# Nanobody substitutions against a Paraburkholderia plasmid stabilization protein

The target was a plasmid stabilization protein from Paraburkholderia.

Target sequence: MTHRVVILESAEDDIREIRRYVVSQFGQNTWSQTWSTLKQTIRRLADFPDSGGRVDELRELNMIQFRQVISGANRVVYQVADDMVYVHVVCDSRMDLTALLHRRLLRSI

Starting nanobody (VHH), numbered sequentially along the chain: QLQLVESGGGLVQAGGSMRLSCAASRNVVIYIMGWHRQAPGKQRELVAKIEDGSTDYADSVKGRFTISRDNTKNTVYLQMNSLKVEDTAVYYCAAIFSGEPGVYWGQGTQVTVSS

The two are predicted to dock like this:
């Protein structure tokens, strides 16, 4: 059972931001490794859409449709609907993400 | 939404050269960028692709075609040398996230190689 994975425009922008930061701070080789891992993580969602956990920052908003998986130092926040997986956010998991997630995901409703 | 616009096609004599361009409406660094072609009555086939500087080519064009990208201009190129009549086709630019079934396509540009 394979889902179609769609990277939303906002998540594409997130990935480009991560690339800019990683290349600037750690260089191209680190970005290549980060990107390879991130692609693999996102690709696996097509076959394992339910593998992600709760997004605790969204609990008080009762937005239980969102899940997350970890890819190295990054977090991928996504939603499964029918045969689709929508990637909404890609961000550094060490950052305080509550404001970002609220701002981004409330606008998507 | 990503838009792709091809240009540079036209009529060329066999043995000649031509350069196709694909302008993207936004940064495409995260995508596998590719050129596909479709000759009359045939299925669309991959010609060349590029991801992070790694390139791959169909056997029929190896050594003759070169794909490249300029991320500062959001543009992907296909340099076609030693053109043959069998290279006649509509050439399409594509942007693919690795492992996704979804693909962004351009409208295509006609390349006609005359003997």
């Amino acid at each position: 059972m394979t889902h179609r994975v769609v990277i939303l425009e906002s998540a594409e922008d997130d990935i480009r931001e991560i690339r800019r930061y990683v290349v600037s701070q750690f260089g191209q080789n680190t970005w290549s490794q980060t990107w390879s891992t991130l692609k693999q993580t996102i690709r696996r969602l097509a076959d394992f859409p339910d593998s992600g956990g709760r997004v605790d920052e969204l609990r008080e908003l009762n937005m239980i449709q969102f899940r997350q998986v970890i890819s190295g130092a990054n977090r991928v926040v996504y939603q499964v609907a029918d045969d689709m997986v929508y990637v909404h956010v890609v961000c550094d998991s060490r950052m305080d993400l509550t404001a970002l997630l609220h701002r981004r995901l409330l606008r998507s409703i | 939404q990503l838009q792709l616009v091809e240009s540079g096609g036209g009529l060329v004599q066999a043995g000649g050269s031509m350069r196709l361009s694909c302008a993207a409406s936004r940064n495409v660094v995260i995508y596998i960028m590719g050129w596909h072609r479709q000759a009359p009555g045939k299925q669309r086939e991959l010609v060349a692709k590029i991801e992070d500087g790694s390139t791959d080519y169909a056997d029929s064009v190896k050594g003759r075609f070169t794909i490249s990208r300029d991320n500062t201009k959001n543009t992907v190129y296909l340099q076609m040398n030693s053109l043959k009549v069998e290279d006649t086709a509509v050439y399409y630019c594509a942007a693919i996230f690795s492992g996704e079934p979804g693909v962004y396509w351009g409208q295509g540009t006609q390349v006609t190689v005359s003997s």

None of these binders was made or assayed; all structures and effects on binding are predictions.

Trial 1. With R26V + E51Q made in the starting design, recognition of the target was predicted to deteriorate. The pair removed two charges from the binder, replacing Arg26 in CDR1 with a small hydrophobic valine and Glu51 in CDR2 with its neutral amide. Neither the starting design nor the variant could be placed reliably on the target, so no contacts explained the decline.

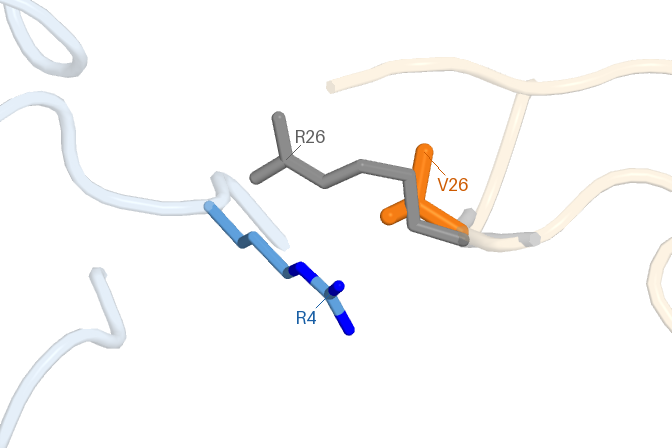
R26V near target Arg4, with the old binder laid onto the new pose; in close-ups the old side chain is gray, the new one orange and target residues blue. Each close-up shows one of several predicted models, with close polar atoms joined by dashes; a bond that most other predictions lack is treated as absent in the text.

Trial 2. D52M in the binder was expected to lower affinity for the target. It exchanged a short, negatively charged CDR2 side chain for a longer, flexible and largely nonpolar one. The binding geometry was uncertain with either residue, and the starting design remained the best design so far.

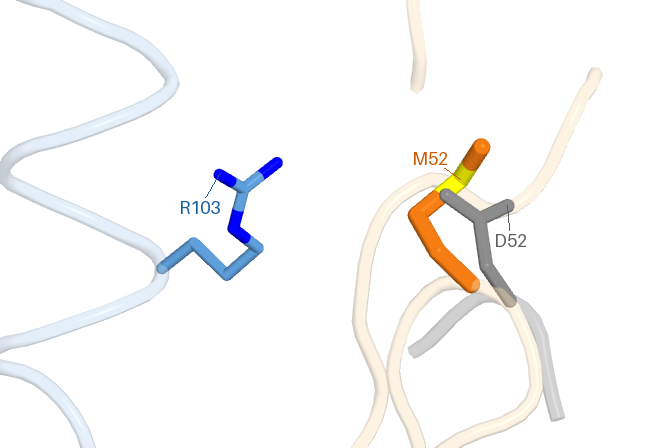
D52M near target Arg103, with the old binder laid onto the new pose.

Trial 3. E100Y + G102I seemed, in the prediction, to hurt binding. In the binder's CDR3, an aromatic ring replaced the acid at position 100, and a branched side chain replaced the flexible Gly102. There was no dependable complex to inspect, and this trial alone could not separate the two effects. The pair was dropped.

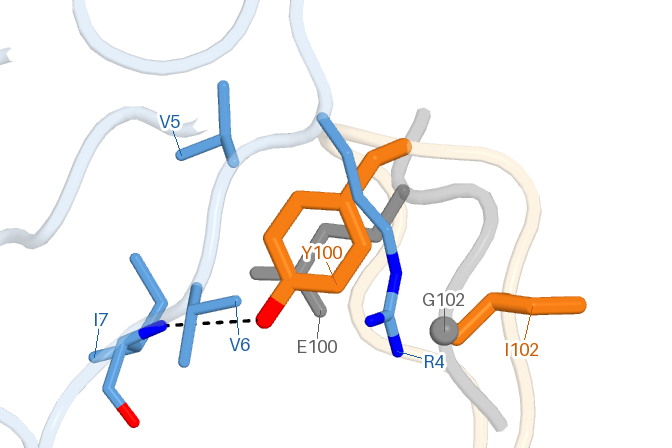
E100Y + G102I with target Arg4, Val5, Val6 and Ile7.

Trial 4. When F97I was made, modelled recognition of the target declined. The binder's CDR3 stayed hydrophobic at this position but lost the broad, flat face of Phe97. Neither design settled into a clear binding mode, so the role of the ring could not be read from contacts. Phe97 was kept.

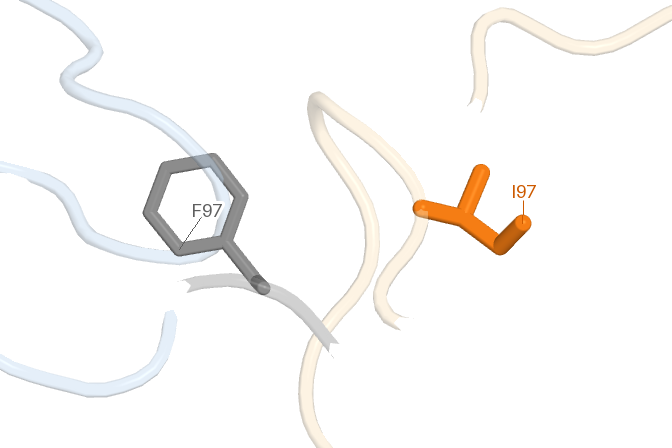
F97I with the old binder laid onto the new pose and no target residue near enough to draw.

Trial 5. D52F was expected to reduce the binder's affinity. It put a bulky aromatic ring in CDR2 where Asp52 had offered a charge and hydrogen-bond acceptors. The binder's placement remained unresolved, leaving the cause open, and Asp52 stayed.

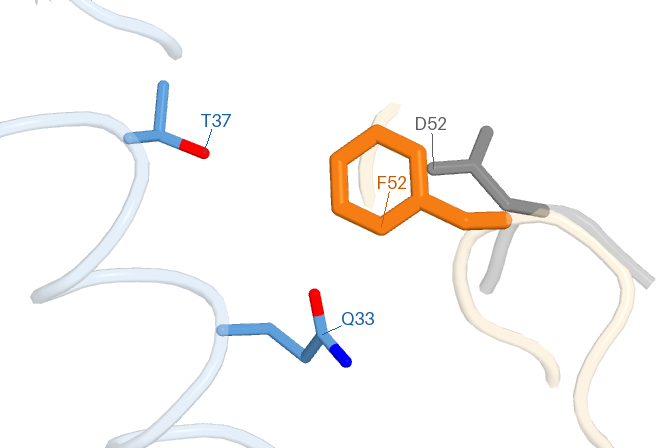
D52F with target Gln33 and Thr37, the old binder laid onto the new pose.

Trial 6. N27Y appeared to weaken predicted binding. The small amide of binder Asn27 in CDR1 became a large phenolic ring, but the added surface brought no well-defined interface with it. The starting design was still the best design so far.

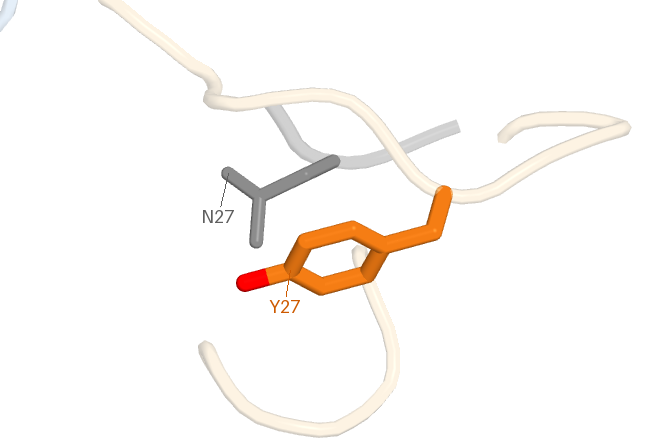
N27Y with the old binder laid onto the new pose and no target residue within drawing range.

Trial 7. With I30Q in place, recognition was predicted to worsen. The substitution turned a hydrophobic side chain in the binder's CDR1 into a polar one. Again there were no trustworthy contacts to compare, and Ile30 was retained.

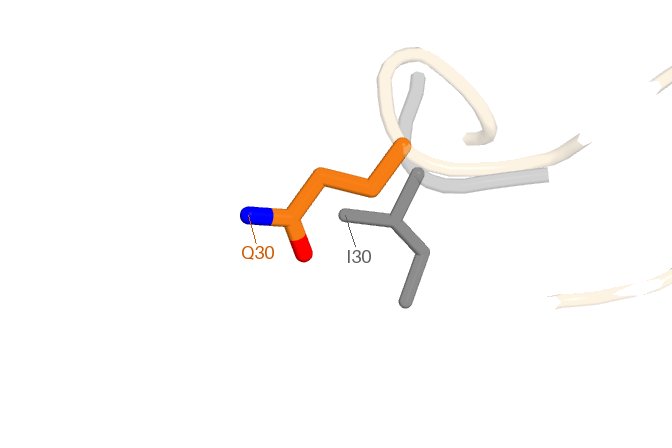
I30Q with the old binder laid onto the new pose and no target residue close enough to show.

Trial 8. E100Y alone was expected to raise affinity for the target greatly. The binder now took up a well-defined position, in which Tyr100 of CDR3 lay against target Arg4 and Val6 and formed a backbone-to-backbone hydrogen bond with target Val5. These residues belong to a strand, where alternate side chains point the same way. The ring probably suited the surface formed by the valine and the aliphatic stem of the arginine, helping to hold the two backbones together. The same tyrosine had been present in trial 3, so G102I evidently cancelled its benefit there, perhaps because the loop needed the small size or flexibility of glycine. The E100Y variant became the best design so far.

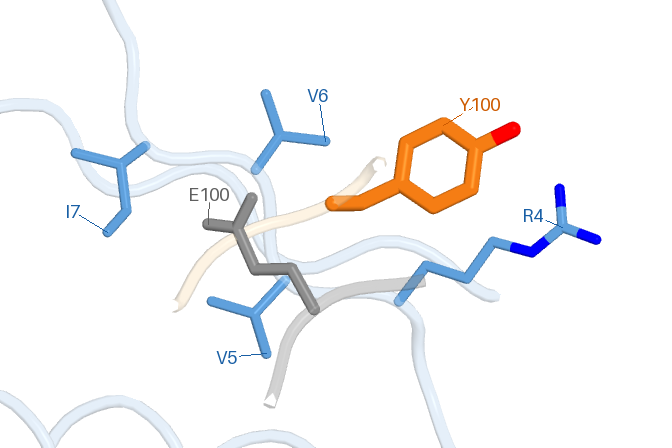
E100Y with target Arg4, Val5, Val6 and Ile7.

Trial 9. D52W, added to the E100Y design, seemed to hurt predicted binding badly. Binder Asp52 had been hydrogen-bonded to Gln28 and Trp31 on a helical part of the target, and with tryptophan in its place the binder no longer had a reliable position. The indole could not replace the carboxylate as an acceptor and may also have been too large for the site. Asp52 was kept.

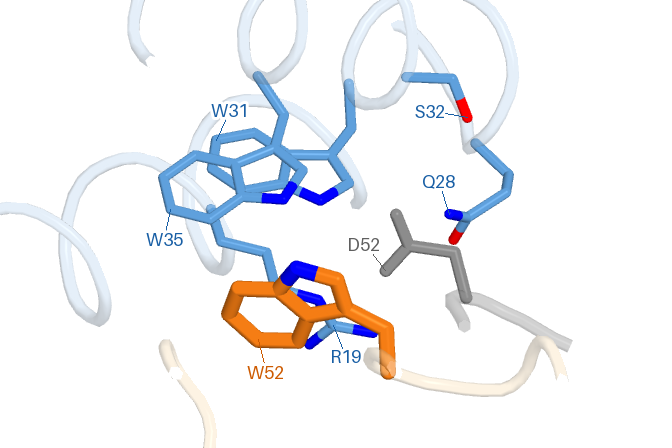
D52W with target Arg19, Gln28, Trp31, Ser32 and Trp35.

Trial 10. With V29Q + Y100W, recognition was predicted to deteriorate sharply. Binder Val29 in CDR1 had rested against target Arg16 and Arg19, while binder Tyr100 had held the target strand from Arg4 to Val6. The variant had no clear binding mode. Glutamine may have matched the arginines' nonpolar stems less well, or the larger indole may have fitted the strand poorly, but the two effects were not separated. Both substitutions were discarded.

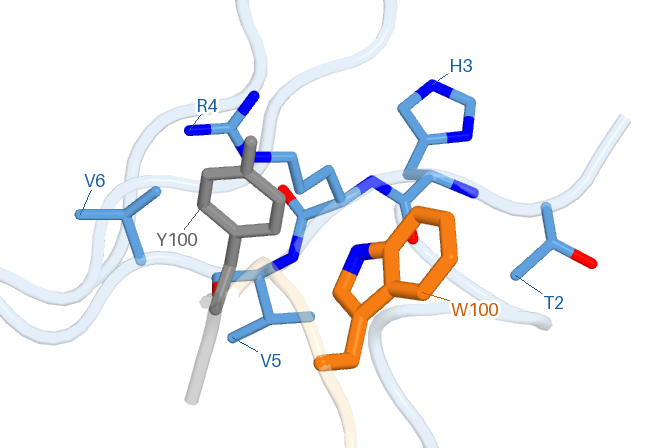
Y100W with target Thr2, His3, Arg4, Val5 and Val6.

Trial 11. R26Y + F97Y in the binder was expected to lower affinity substantially. Binder Arg26 had formed salt bridges with target Glu9 and Glu12, and binder Phe97 had nestled against target Ile7, Glu12 and Trp35. After the change, the arrangement of the complex became uncertain. Tyrosine at 26 removed the charge needed for those bridges, while tyrosine at 97 added a hydroxyl to a largely nonpolar contact. Either could have been responsible, and neither was carried forward.

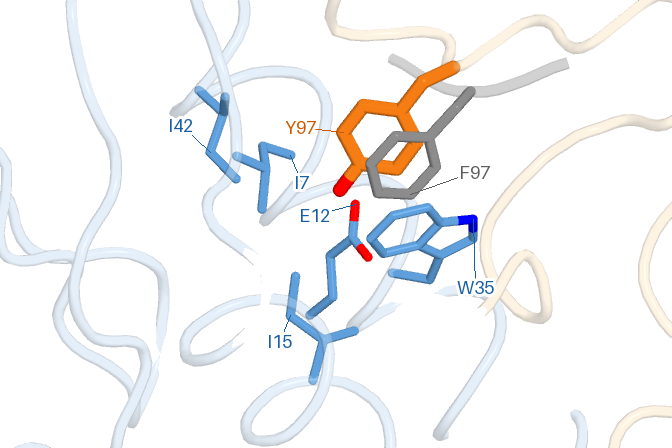
F97Y with target Ile7, Glu12, Ile15, Trp35 and Ile42.

Trial 12. F97L + S98E looked very damaging to modelled binding. These CDR3 neighbours had touched different parts of the target, with Phe97 on target Ile7, Glu12 and Trp35 and Ser98 on target Lys39. The variant could not be placed with confidence. Leucine may have covered the hydrophobic patch less fully than the ring, and any attraction between the new glutamate and the lysine was not enough to rescue the pair. The E100Y design remained the best design so far.

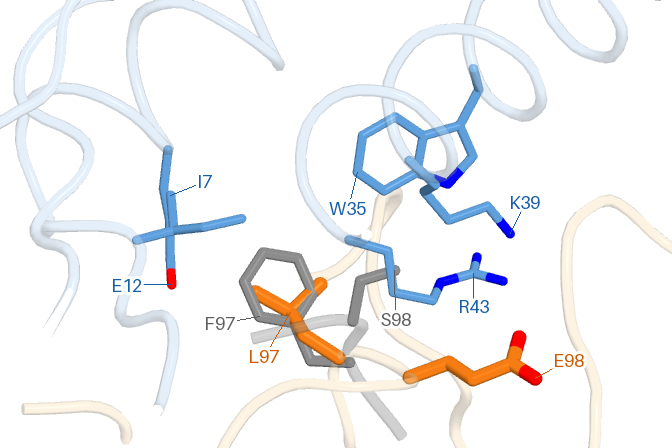
F97L + S98E with target Ile7, Glu12, Trp35, Lys39 and Arg43.

Trial 13. Once Y100E + P101L was made, computed recognition fell steeply. Binder Tyr100 had supplied packing against target Arg4 and Val6 and the backbone bond to Val5, whereas binder Pro101 had made no lasting contact. The variant lost its defined position on the target. Restoring the starting glutamate was a plausible cause, given trial 8, although removing proline could also have loosened CDR3. The pair was rejected.

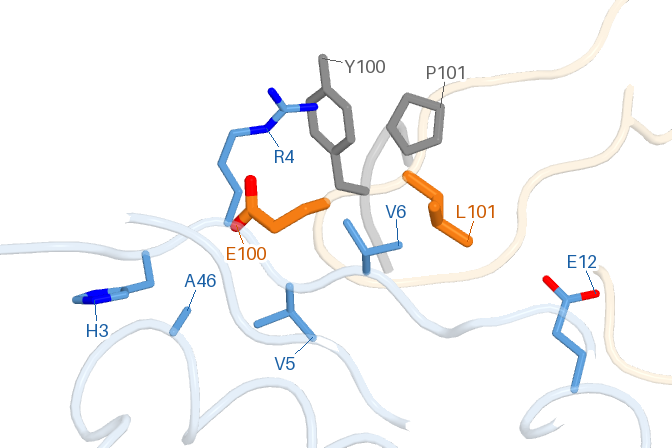
Y100E + P101L with target His3, Arg4, Val5, Val6, Glu12 and Ala46.

Trial 14. S98R was expected to cost the binder much of its affinity. Binder Ser98 had sat against target Lys39, and with arginine there no dependable complex emerged. A long, positive side chain beside that lysine, on a helical surface that also carries target Arg43, probably met charge repulsion. The substitution was not kept.

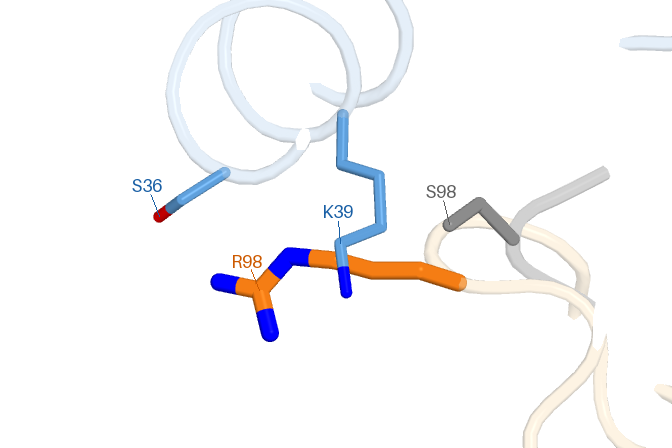
S98R with target Ser36 and Lys39, the variant laid onto the earlier design's pose.

Trial 15. N27D seemed to harm predicted binding severely. Binder Asn27 had packed against target Arg16 and made a backbone hydrogen bond to it, and aspartate kept both contacts while adding a salt bridge to the same arginine. However, the binder shifted. Its Val29 lost contact with target Arg16, its Ile30 lost a backbone hydrogen bond to target Trp35, and its Asp52 lost the hydrogen bond to target Gln28. The local gain was apparently outweighed by these losses across CDR1 and CDR2, and Asn27 stayed.

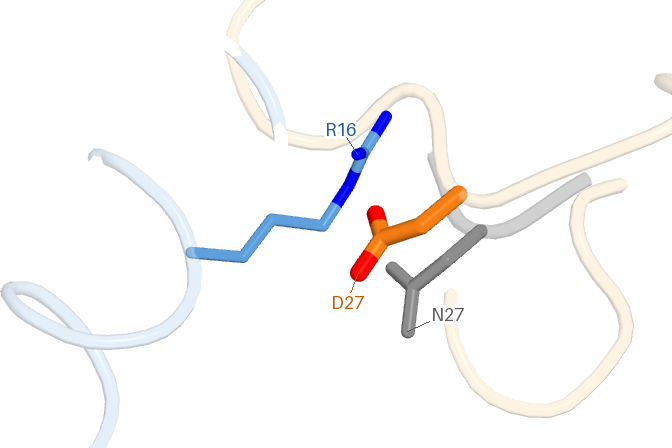
N27D with target Arg16.

Trial 16. With G53D + S98I, recognition of the target was predicted to improve greatly. Binder Gly53 in CDR2 had made no persistent contact, and the new aspartate only grazed target Gln28. In CDR3, Ile98 packed against target Arg43, where Ser98 had touched target Lys39. Isoleucine could offer a nonpolar surface to the arginine's stem without the charge of the glutamate or arginine tried earlier. That made S98I the more visible change at the interface, but neither substitution was tested alone, so the gain belonged to the pair. Both joined E100Y in the best design so far.

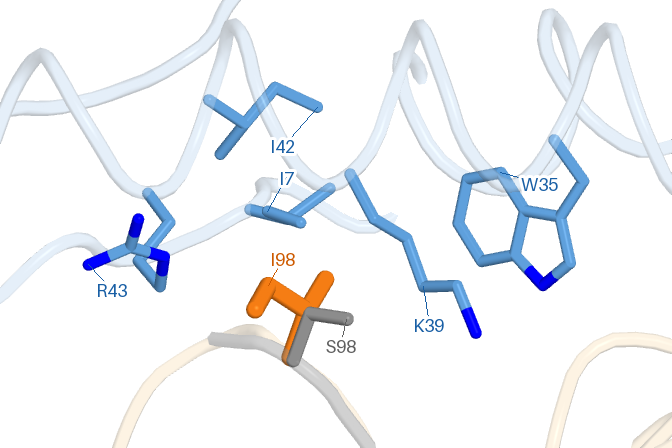
S98I with target Ile7, Trp35, Lys39, Ile42 and Arg43.

Trial 17. D52T in this binder was expected to lower affinity markedly. Binder Asp52 had both touched and hydrogen-bonded to target Gln28, and threonine kept only the packing. CDR1 contacts changed as well. Binder Arg26 gained packing with target Glu9 but came close to the like-charged target Arg16, and binder Ile30 traded target Trp35 for Glu12. Binder Val29 and Tyr31 lost their packing with target Arg16 and Glu12, respectively. The carboxylate's hydrogen bond may therefore have helped to orient the whole binder, and Asp52 was retained.

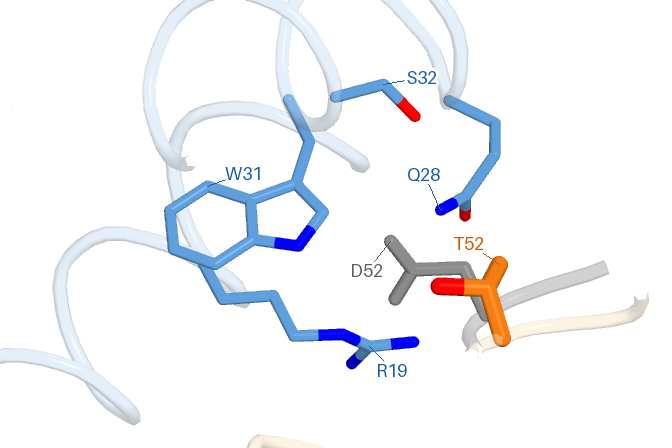
D52T with target Arg19, Gln28, Trp31 and Ser32.

Trial 18. G99M + Y100E appeared to weaken computed binding greatly. Binder Gly99 had only brushed target Val5 and Ile7, whereas methionine packed against target Val5 and Arg43, and binder Ile98 gained contacts with target Trp35 and Ile42. Glu100, however, made no steady contact, giving up the tyrosine's packing and backbone bond along the target strand. Binder Val29 also left target Arg16, binder Asp52 left target Gln28, and binder Arg26 approached the positive charge of target Arg16. The added hydrophobic contacts apparently could not make up for these changes, and the pair was dropped.

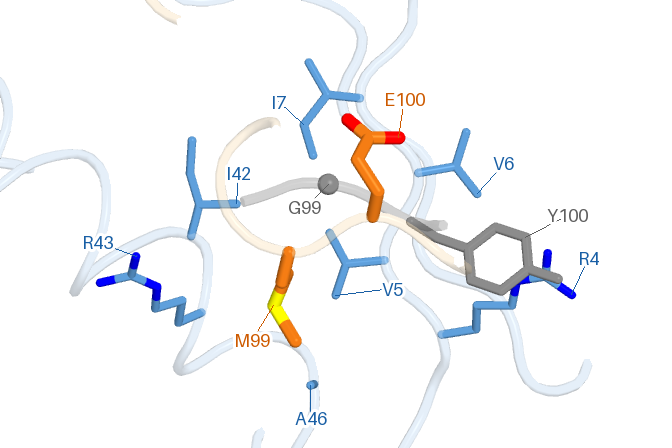
G99M + Y100E with target Arg4, Val5, Val6, Ile7, Ile42, Arg43 and Ala46.

The best design overall came from trial 16 and carried G53D + S98I + E100Y. It had a confidently modelled interface and was predicted to bind far better than the starting design.

Final sequence: QLQLVESGGGLVQAGGSMRLSCAASRNVVIYIMGWHRQAPGKQRELVAKIEDDSTDYADSVKGRFTISRDNTKNTVYLQMNSLKVEDTAVYYCAAIFIGYPGVYWGQGTQVTVSS

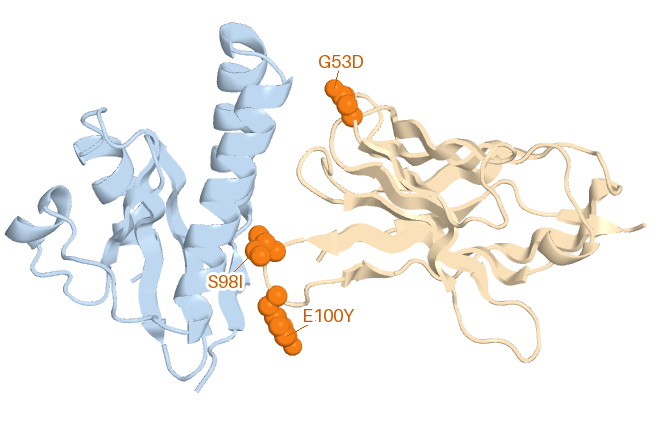
The whole final complex, with the target pale blue, the binder pale orange and the side chains that differ from the start as orange spheres.

The predictions favored a binder that engaged both the target's strand and its helices. In CDR3, the clearest preference was for tyrosine at 100, lying on target Arg4 and Val6 with its backbone bonded to Val5. The favored loop also had phenylalanine at 97 against target Ile7, Glu12 and Trp35, glycine at 102, and a nonpolar isoleucine at 98 against target Arg43, the last supported only together with Asp53 in CDR2.

In CDR1, the favored design paired the positive Arg26 and the hydrogen-bonding Tyr31 with target Glu12, and set the neutral Asn27 against target Arg16. Its aliphatic Val29 and Ile30 together covered target Ile15, Arg16, Arg19 and Trp35. In CDR2 it used acids, with Glu51 forming a salt bridge to target Lys39 and Asp52 a hydrogen bond to target Gln28.

The predictions disfavored every replacement tried for binder Asp52, as well as arginine at 98, aspartate at 27 and isoleucine at 102. All variants that replaced binder Arg26, Phe97 or Tyr100 also fared worse, although most carried a second substitution. A new salt bridge or extra packing was not favored when it came at the expense of contacts in the other loops.